# Minibinder design against parkin coregulated gene protein

The target is parkin coregulated gene protein isoform X3, from Percomorphaceae.

Target sequence: MLKRKTTTELKAEAFTVRAGMKNAVVDIERIDYHHYLPLFFEGLRETTHPYETLACQGVYDMLDHGGPKILPVIPLLVQPIREALNTRNHRVMCNMLKVLQRLVTSADGVGEALVPYYRNILPMFNIFKDKKSLDSESGDDVADLVKETLTVMEQHGGQNAFMHIKYMIPTYQSCTRN

Starting minibinder: MSEFKKKFNEIFEEFLEFLEEGKEPDSPFVKKLEKLKEEAKKANTEEGKKIFFALFSMMLRLYKRAR

Predicted structure:
Amino acid sequence: MLKRKTTTELKAEAFTVRAGMKNAVVDIERIDYHHYLPLFFEGLRETTHPYETLACQGVYDMLDHGGPKILPVIPLLVQPIREALNTRNHRVMCNMLKVLQRLVTSADGVGEALVPYYRNILPMFNIFKDKKSLDSESGDDVADLVKETLTVMEQHGGQNAFMHIKYMIPTYQSCTRN
Amino acid sequence: MSEFKKKFNEIFEEFLEFLEEGKEPDSPFVKKLEKLKEEAKKANTEEGKKIFFALFSMMLRLYKRAR
């Protein structure tokens, strides 16, 4: 064995350890995003500890590692997103709004791909944008999260995102006009 | 409390310990987790489905830590 290992050799040893655990641990870079990402988005309606935390963490982990696998799945996420928002549950709303901010920043083109579906997603934003409502455990205000999420969606939605947001939410003020 | 829920709670407590200590999970823990995940999948119940996805999420998190 060499006196000092190269970076490539260290990565090979780490891979060997993970390979020994292969049957026990899911390789996030090899899972079927078309099947699992929509299912994890469905789990975002969970409000019971520890299932709520684990559902959210699973979504964030997939978004962090999905890269180009995320974009083709966007059409399949629309229904889970809409259903979660339709619960009108403040905790579910806050969790979904944060996930949407992560989603549109997760990979190139994702924010733009979501624009055609604003008509399915944004109606519930209109209902909650002016409601002062704090989640007691996180301190999150749904109205503030709605405004933040719309800003992030515009920033990543391309040249026409503002117009599509404004059509659905007439009181929206563009973050990019100044 | 159901047998699934009791086993899940035990695994979840061990999972938290690995996270807090920054340690890689050992082989006995991983085998226990995988066994319960398969049992939850086979049960095909609402409780089993919740436990399956919770265990799946824990596995994703452990893999991320090990990298």

All structures and binding effects described here are predicted by computation, not measured.

## Helix 3 and its partners

Round 1 makes the change Lys50Asn. The binder's Lys50 forms a salt bridge with target Glu46 and rests against target Tyr51. The prediction: a worse binder, so the starting design remains the incumbent. The variant has no reliable modelled pose, but short, neutral asparagine probably cannot replace lysine's reach or charge.

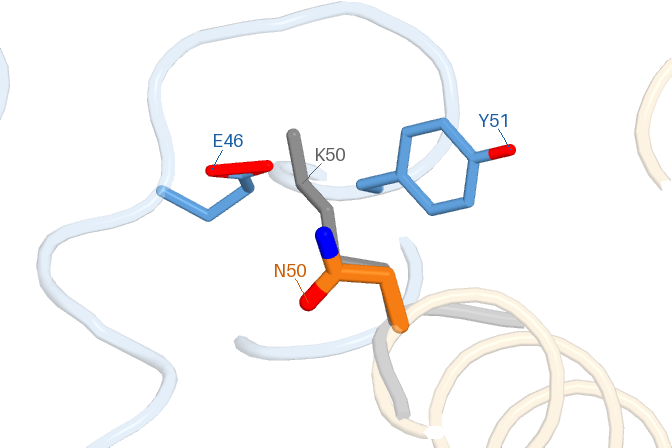
Lys50Asn laid onto the earlier pose near target Glu46 and Tyr51, with the old side chain gray, the new one orange and target residues blue. Each close-up shows one of several predicted models, with close polar atoms joined by dashes; the text follows the consensus of the predictions, so the two can differ.

Round 2 tries Lys50Met at the same site beside target Glu46 and Tyr51. Basically, it pushes predicted binding downward. No dependable pose emerges. Methionine keeps much of lysine's length and greasy stem, which suggests that the missing charge is the problem.

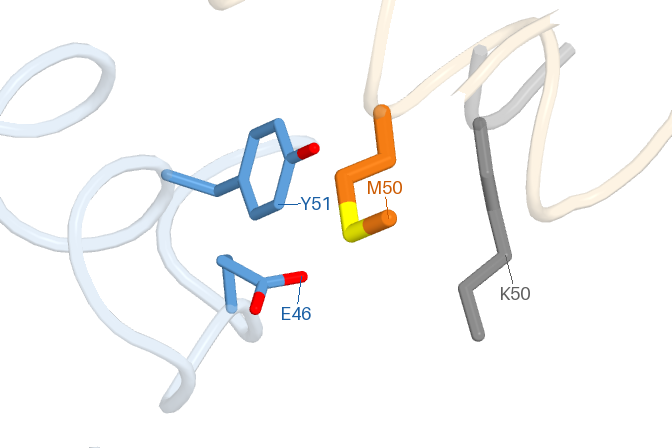
Lys50Met beside target Glu46 and Tyr51.

Round 3 combines Phe56Glu+Arg61Lys+Arg67Tyr. Binder Phe56 sits among target Val26, Ile31, Tyr36 and Phe40. Binder Arg61 hydrogen-bonds to target Gln57 and pairs with target Asp61, while binder Arg67 pairs with target Glu29. Carrying these changes, the modelled complex appears less stable than the incumbent. Its geometry is uncertain. A carboxylate in a hydrophobic patch is a plausible cost, though the arginine replacements may also contribute.

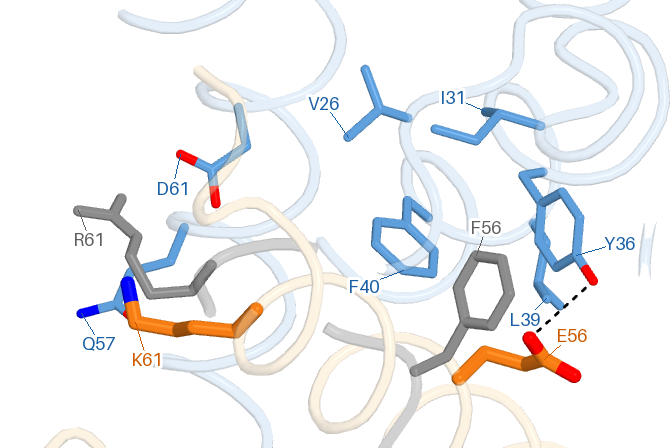
Phe56Glu and Arg61Lys with target Val26, Ile31, Tyr36, Phe40, Gln57 and Asp61.

Round 4 tests Met59Trp, where the binder's methionine lies against target Val25 and Val26. In silico, the variant's affinity declines relative to the incumbent. The binder cannot be placed with confidence, and the rigid indole may be too bulky to fit beside this target loop.

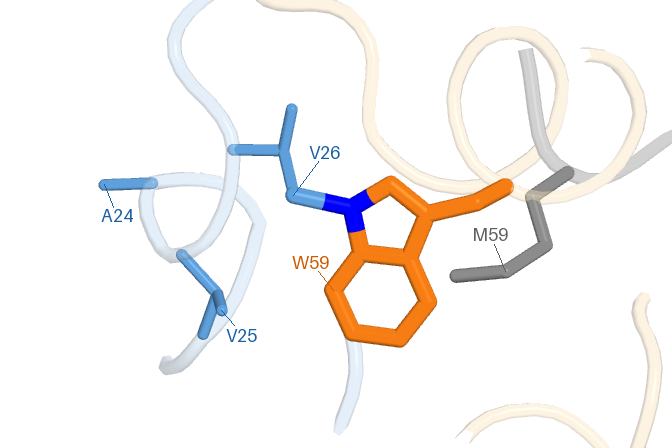
Met59Trp next to target Ala24, Val25 and Val26.

Round 5 introduces Lys50Arg, again replacing the lysine that meets target Glu46 and Tyr51. Grafting it onto the incumbent greatly improves the predicted grip on the target, and the variant becomes the new incumbent. Arg50 keeps both contacts, although binder Ser57 loses a hydrogen bond to the backbone of target Gly58. The contacts alone do not explain so large a gain. Arginine's broad, flat charged group may suit the neighboring carboxylate and aromatic ring better.

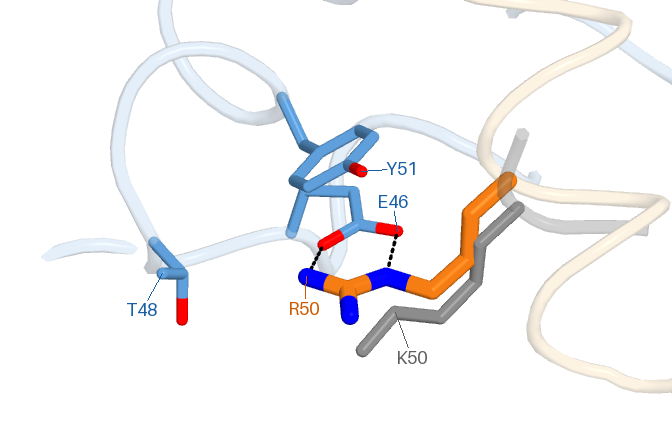
Lys50Arg with target Glu46, Thr48 and Tyr51.

## The rim: helix 1 and the following loop

Round 6 tries Pro25Lys in a binder loop, where proline only grazes target Val17 and Met21. The variant's predicted engagement with the target fades sharply. No trustworthy pose results. With so little direct contact at stake, proline's rigidity may matter for shaping the loop.

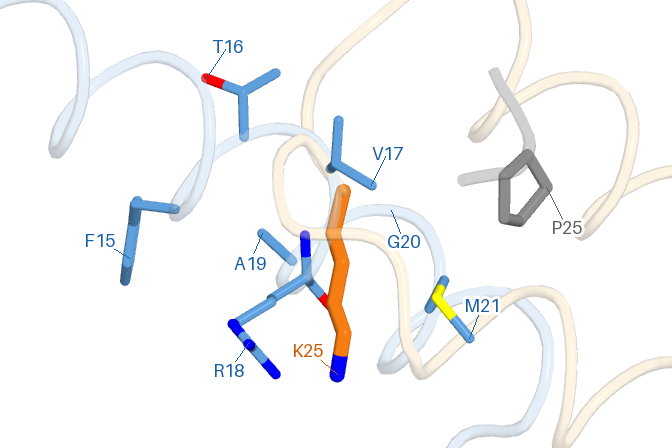
Pro25Lys laid onto the earlier pose, beside the target stretch from Phe15 to Met21.

Round 7 makes Phe15Met in binder helix 1, replacing a ring that just brushes target Leu54 and Gln57. The computed result: a far worse binder. Its placement is unresolved, and those faint contacts do not account for the loss. The ring may help hold the binder's own helices together.

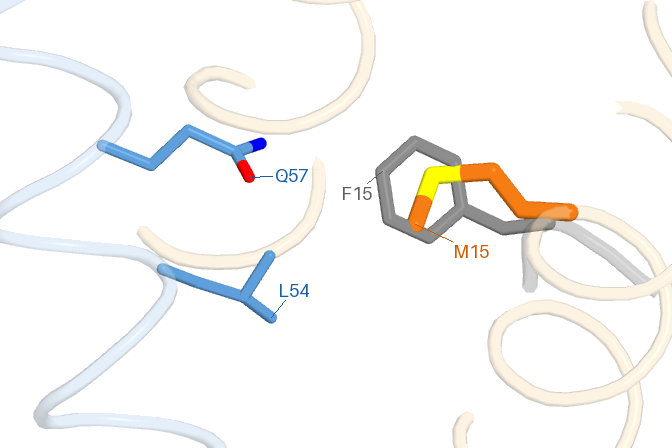
Phe15Met laid onto the earlier pose near target Leu54 and Gln57.

## The central face and its surroundings

Round 8 puts Phe56Pro into helix 3, where phenylalanine nestles against target Ile31, Tyr36 and Phe40. Basically, the change pushes expected binding steeply downward. There is no reliable pose to inspect. Proline removes the aromatic ring and cannot donate a backbone hydrogen bond, so it probably harms both the packing and the helix.

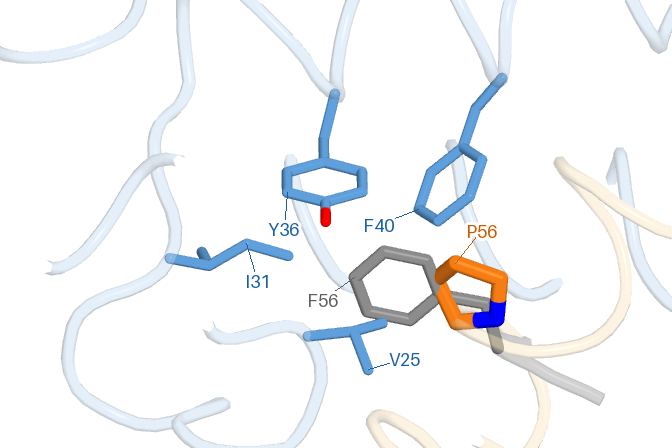
Phe56Pro among target Val25, Ile31, Tyr36 and Phe40.

Round 9 combines Glu24Lys+Leu60His+Arg61Leu. Binder Glu24 skims target Val17, binder Leu60 leans on target Phe40, and binder Arg61 engages target Gln57 and Asp61. With these changes, the computed complex appears far less stable than the incumbent. The new contacts are unknown. Losing the salt bridge at 61 and adding polarity at 60 could both hurt, but neither is tested alone.

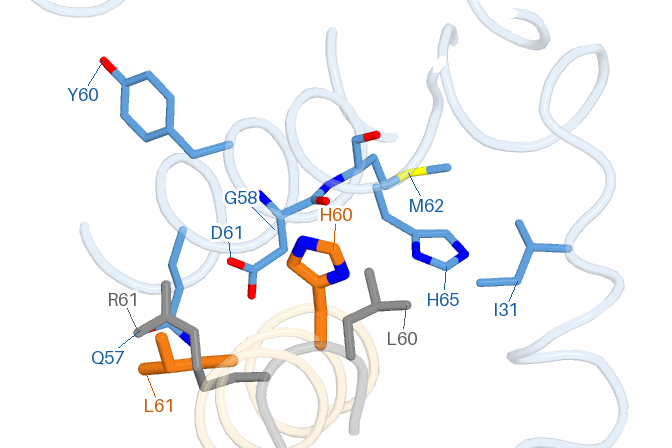
Leu60His and Arg61Leu laid onto the earlier pose near target Ile31, Gln57, Gly58, Asp61 and Met62.

Round 10 tests Phe8Tyr+Pro25Gln+Ala54Arg. Binder Phe8 contacts target Pro50 and Tyr51, binder Pro25 grazes target Val17 and Met21, and binder Ala54 tucks against target Tyr51 and Leu54. In silico, affinity falls far below the incumbent's. The model settles on no clear pose. Arginine may crowd a space sized for alanine, though the other changes could share the blame.

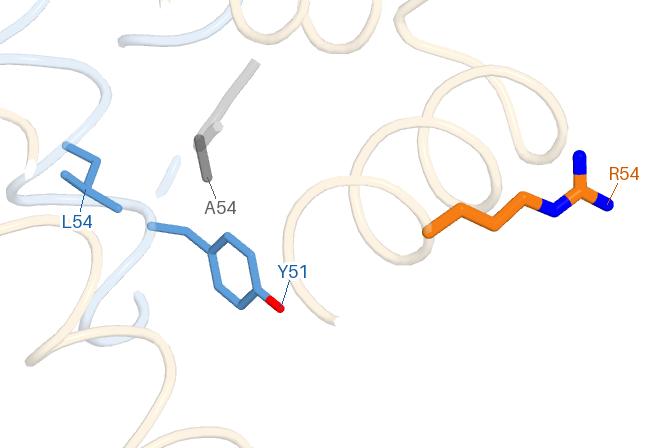
Ala54Arg laid onto the earlier pose against target Tyr51 and Leu54.

## Along the target's Ala24 loop

Round 11 makes Val30Tyr in binder helix 2, where valine touches target Ala24. Grafting it onto the incumbent loosens the modelled grip. Tyr30 lies against target Met21 instead, and binder Ser57 regains its hydrogen bond to the backbone of target Gly58. These contacts do not explain the decline, though the larger ring may fit less comfortably.

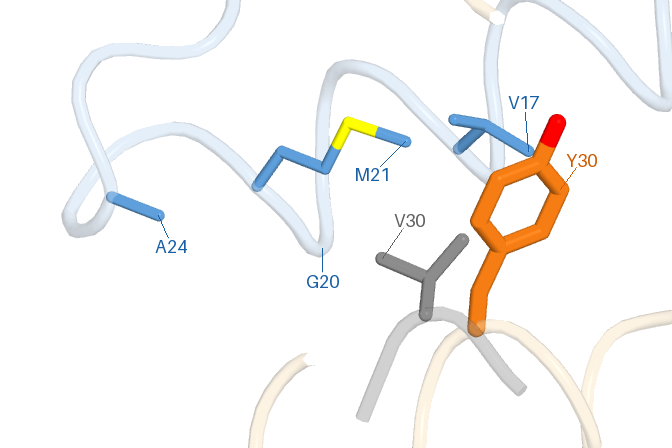
Val30Tyr with target Val17, Gly20, Met21 and Ala24.

Round 12 combines Arg50Val+Leu62Phe+Tyr63His. Binder Arg50 meets target Glu46 and Tyr51, and binder Leu62 brushes target Met21. Binder Tyr63 rests on target Ile28 and hydrogen-bonds to target Glu29. The variant's engagement is predicted to fade markedly.

The pose shifts. Val50 keeps both neighbors but forms no salt bridge, and Phe62 grazes target Ala24. His63 contacts target Val25, Val26 and Ile28, hydrogen-bonding to the Val26 backbone. Binder Phe8 and Ser57 gain packing, while binder Lys64 loses its salt bridge to target Asp64. The lost charge pairs plausibly outweigh the added contacts, although no single change is isolated.

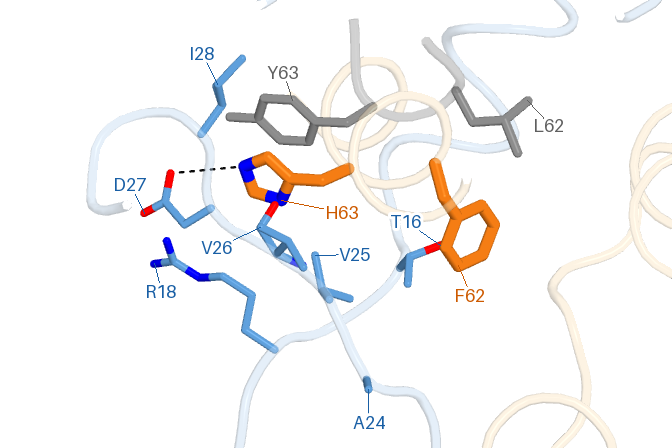
Tyr63His and Leu62Phe beside target Arg18 and the stretch from Ala24 to Ile28.

## From the Tyr51 patch to the Ile28 patch

Round 13 tries Phe8Met+Arg50Phe+Ala54Leu. All three original residues touch target Tyr51, and they also contact target Pro50, Glu46 and Leu54, respectively. The prediction: a much worse binder. No credible pose is found. Removing the charge at 50 and crowding position 54 are possible causes that this round cannot separate from the loss of the ring at 8.

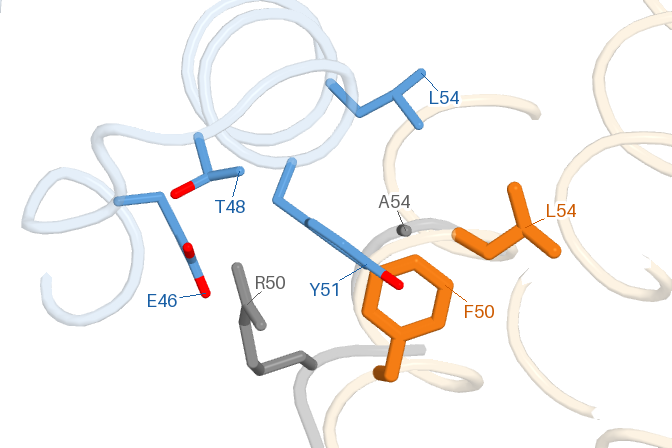
Arg50Phe and Ala54Leu laid onto the earlier pose near target Glu46, Thr48, Tyr51 and Leu54.

Round 14 tests Met59Leu, where the incumbent's methionine rests on target Val25. Basically, the change pushes predicted binding upward, and it joins Lys50Arg in the incumbent. Leu59 makes only glancing contact with target Ile28, so added packing at this residue does not explain the gain. Leucine is compact, less flexible than methionine and favorable in helices, and it may steady helix 3 without tryptophan's bulk.

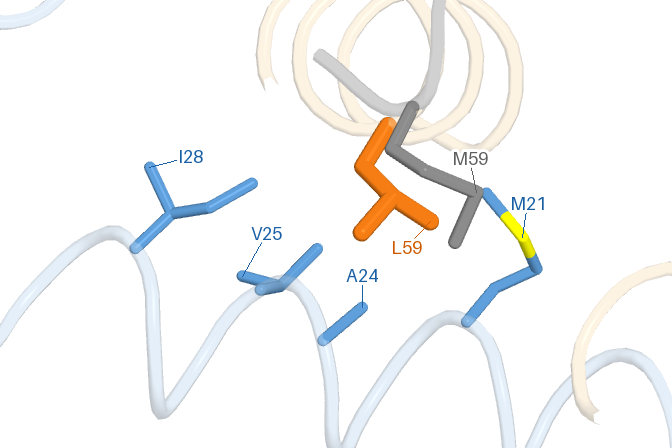
Met59Leu with target Met21, Ala24, Val25 and Ile28.

Round 15 combines Phe8Ile+Ile51Tyr+Leu60His. Binder Phe8 now covers target Pro50, Tyr51 and Leu54, and binder Ile51 touches target Tyr51. Binder Leu60 sits among target Ile28, Phe40 and Gly58. Carrying this set, the modelled complex appears much less stable than the incumbent. Its arrangement is uncertain. Histidine may be too polar for its niche, or the other changes may spoil the fit around target Tyr51.

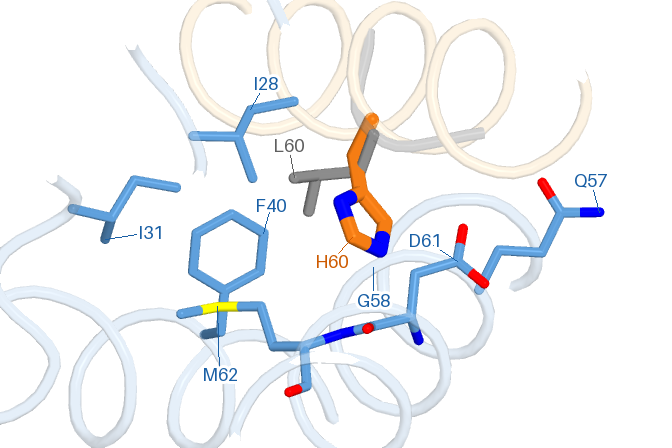
Leu60His laid onto the earlier pose among target Ile28, Ile31, Phe40 and Gly58.

Round 16 makes Phe8Ile+Glu34Thr+Leu60Ala. Binder Phe8 and Leu60 start with those same contacts, while binder Glu34 scarcely reaches target Ala24. In silico, affinity declines steeply relative to the incumbent. No firm pose is available. Shrinking two hydrophobic side chains probably leaves gaps, but their separate effects are unknown.

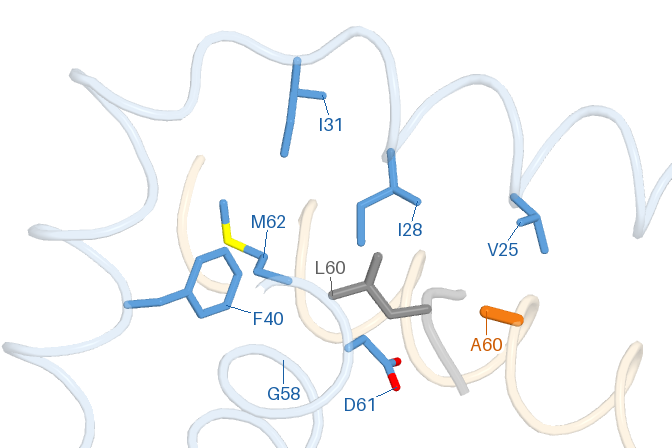
Leu60Ala with target Ile28, Ile31, Phe40, Gly58 and Met62.

Round 17 combines Phe12Tyr+Phe53Met+Lys64Ile. Binder Phe12 lies against target His49, Pro50 and Leu54, and binder Phe53 against target Leu39 and Phe40. Binder Lys64 forms salt bridges with target Asp61 and Asp64. Grafting these changes onto the incumbent improves its predicted grip, and all three are kept.

Tyr12 retains the old ring's partners, and Met53 adds target Ala55 to those at its position. Ile64 trades the salt bridges for packing against target Ile28, Asp61 and His65. Binder Pro25, Phe52 and Phe56 gain packing with target Met21, Leu39 and Val26, respectively, while binder Leu60 leaves target Phe40 and Gly58. Flexible methionine and nonpolar isoleucine may let helix 3 seat better, but the credit belongs to the set.

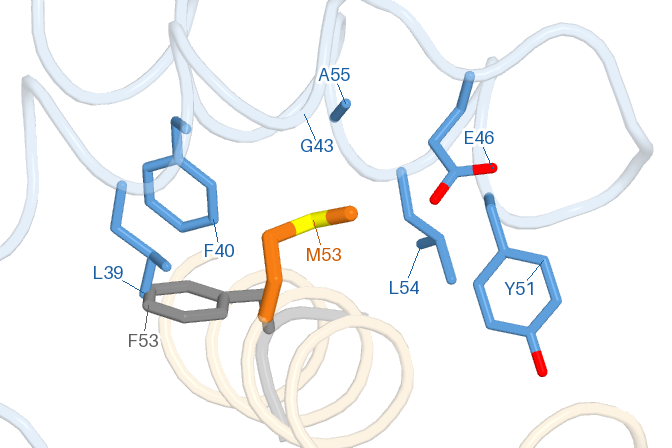
Phe53Met among target Leu39, Phe40, Tyr51, Leu54 and Ala55.

## The whole interface

The best design comes from round 17 and carries Phe12Tyr+Lys50Arg+Phe53Met+Met59Leu+Lys64Ile. It is predicted to bind far better than the starting design, and its interface is modelled with confidence.

Final minibinder: MSEFKKKFNEIYEEFLEFLEEGKEPDSPFVKKLEKLKEEAKKANTEEGKRIFMALFSMLLRLYIRAR

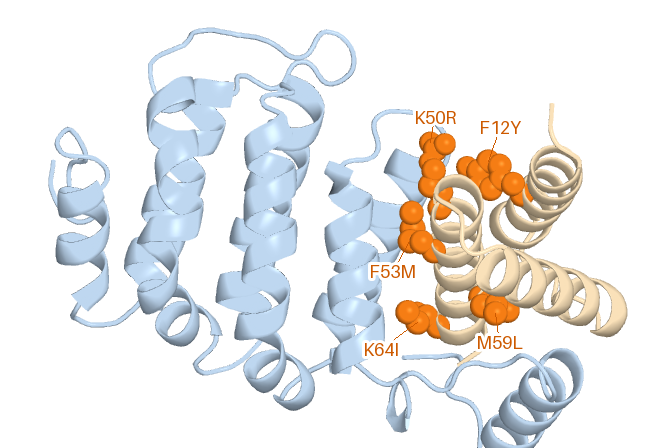
The final complex, with the target pale blue, the binder pale orange and side chains that differ from the start as orange spheres.

The predictions favor a largely hydrophobic face on binder helix 3, flanked by positive charges. The clearest preference is arginine at binder position 50, which in the final model pairs with target Glu46, hydrogen-bonds to target Thr48 and rests on target Tyr51. Binder Lys49 and Arg61 add salt bridges to target Glu42 and Asp61. Between them, binder Phe56 fills the patch around target Tyr36 and Phe40, and binder Ser57 hydrogen-bonds to the target backbone. Leucine is preferred at binder position 59.

Evidence from combined changes is less specific. On the binder, it favors aromatic rings at 8 and 12, a small residue at 54, leucine at 60, and methionine at 53 together with isoleucine at 64.

The predictions disfavor neutral residues at binder position 50, proline and probably negative charge at 56, and large rings at 30 or 59. They also favor keeping binder Phe15 and Pro25, whose replacements are costly even where the original residue hardly meets the target.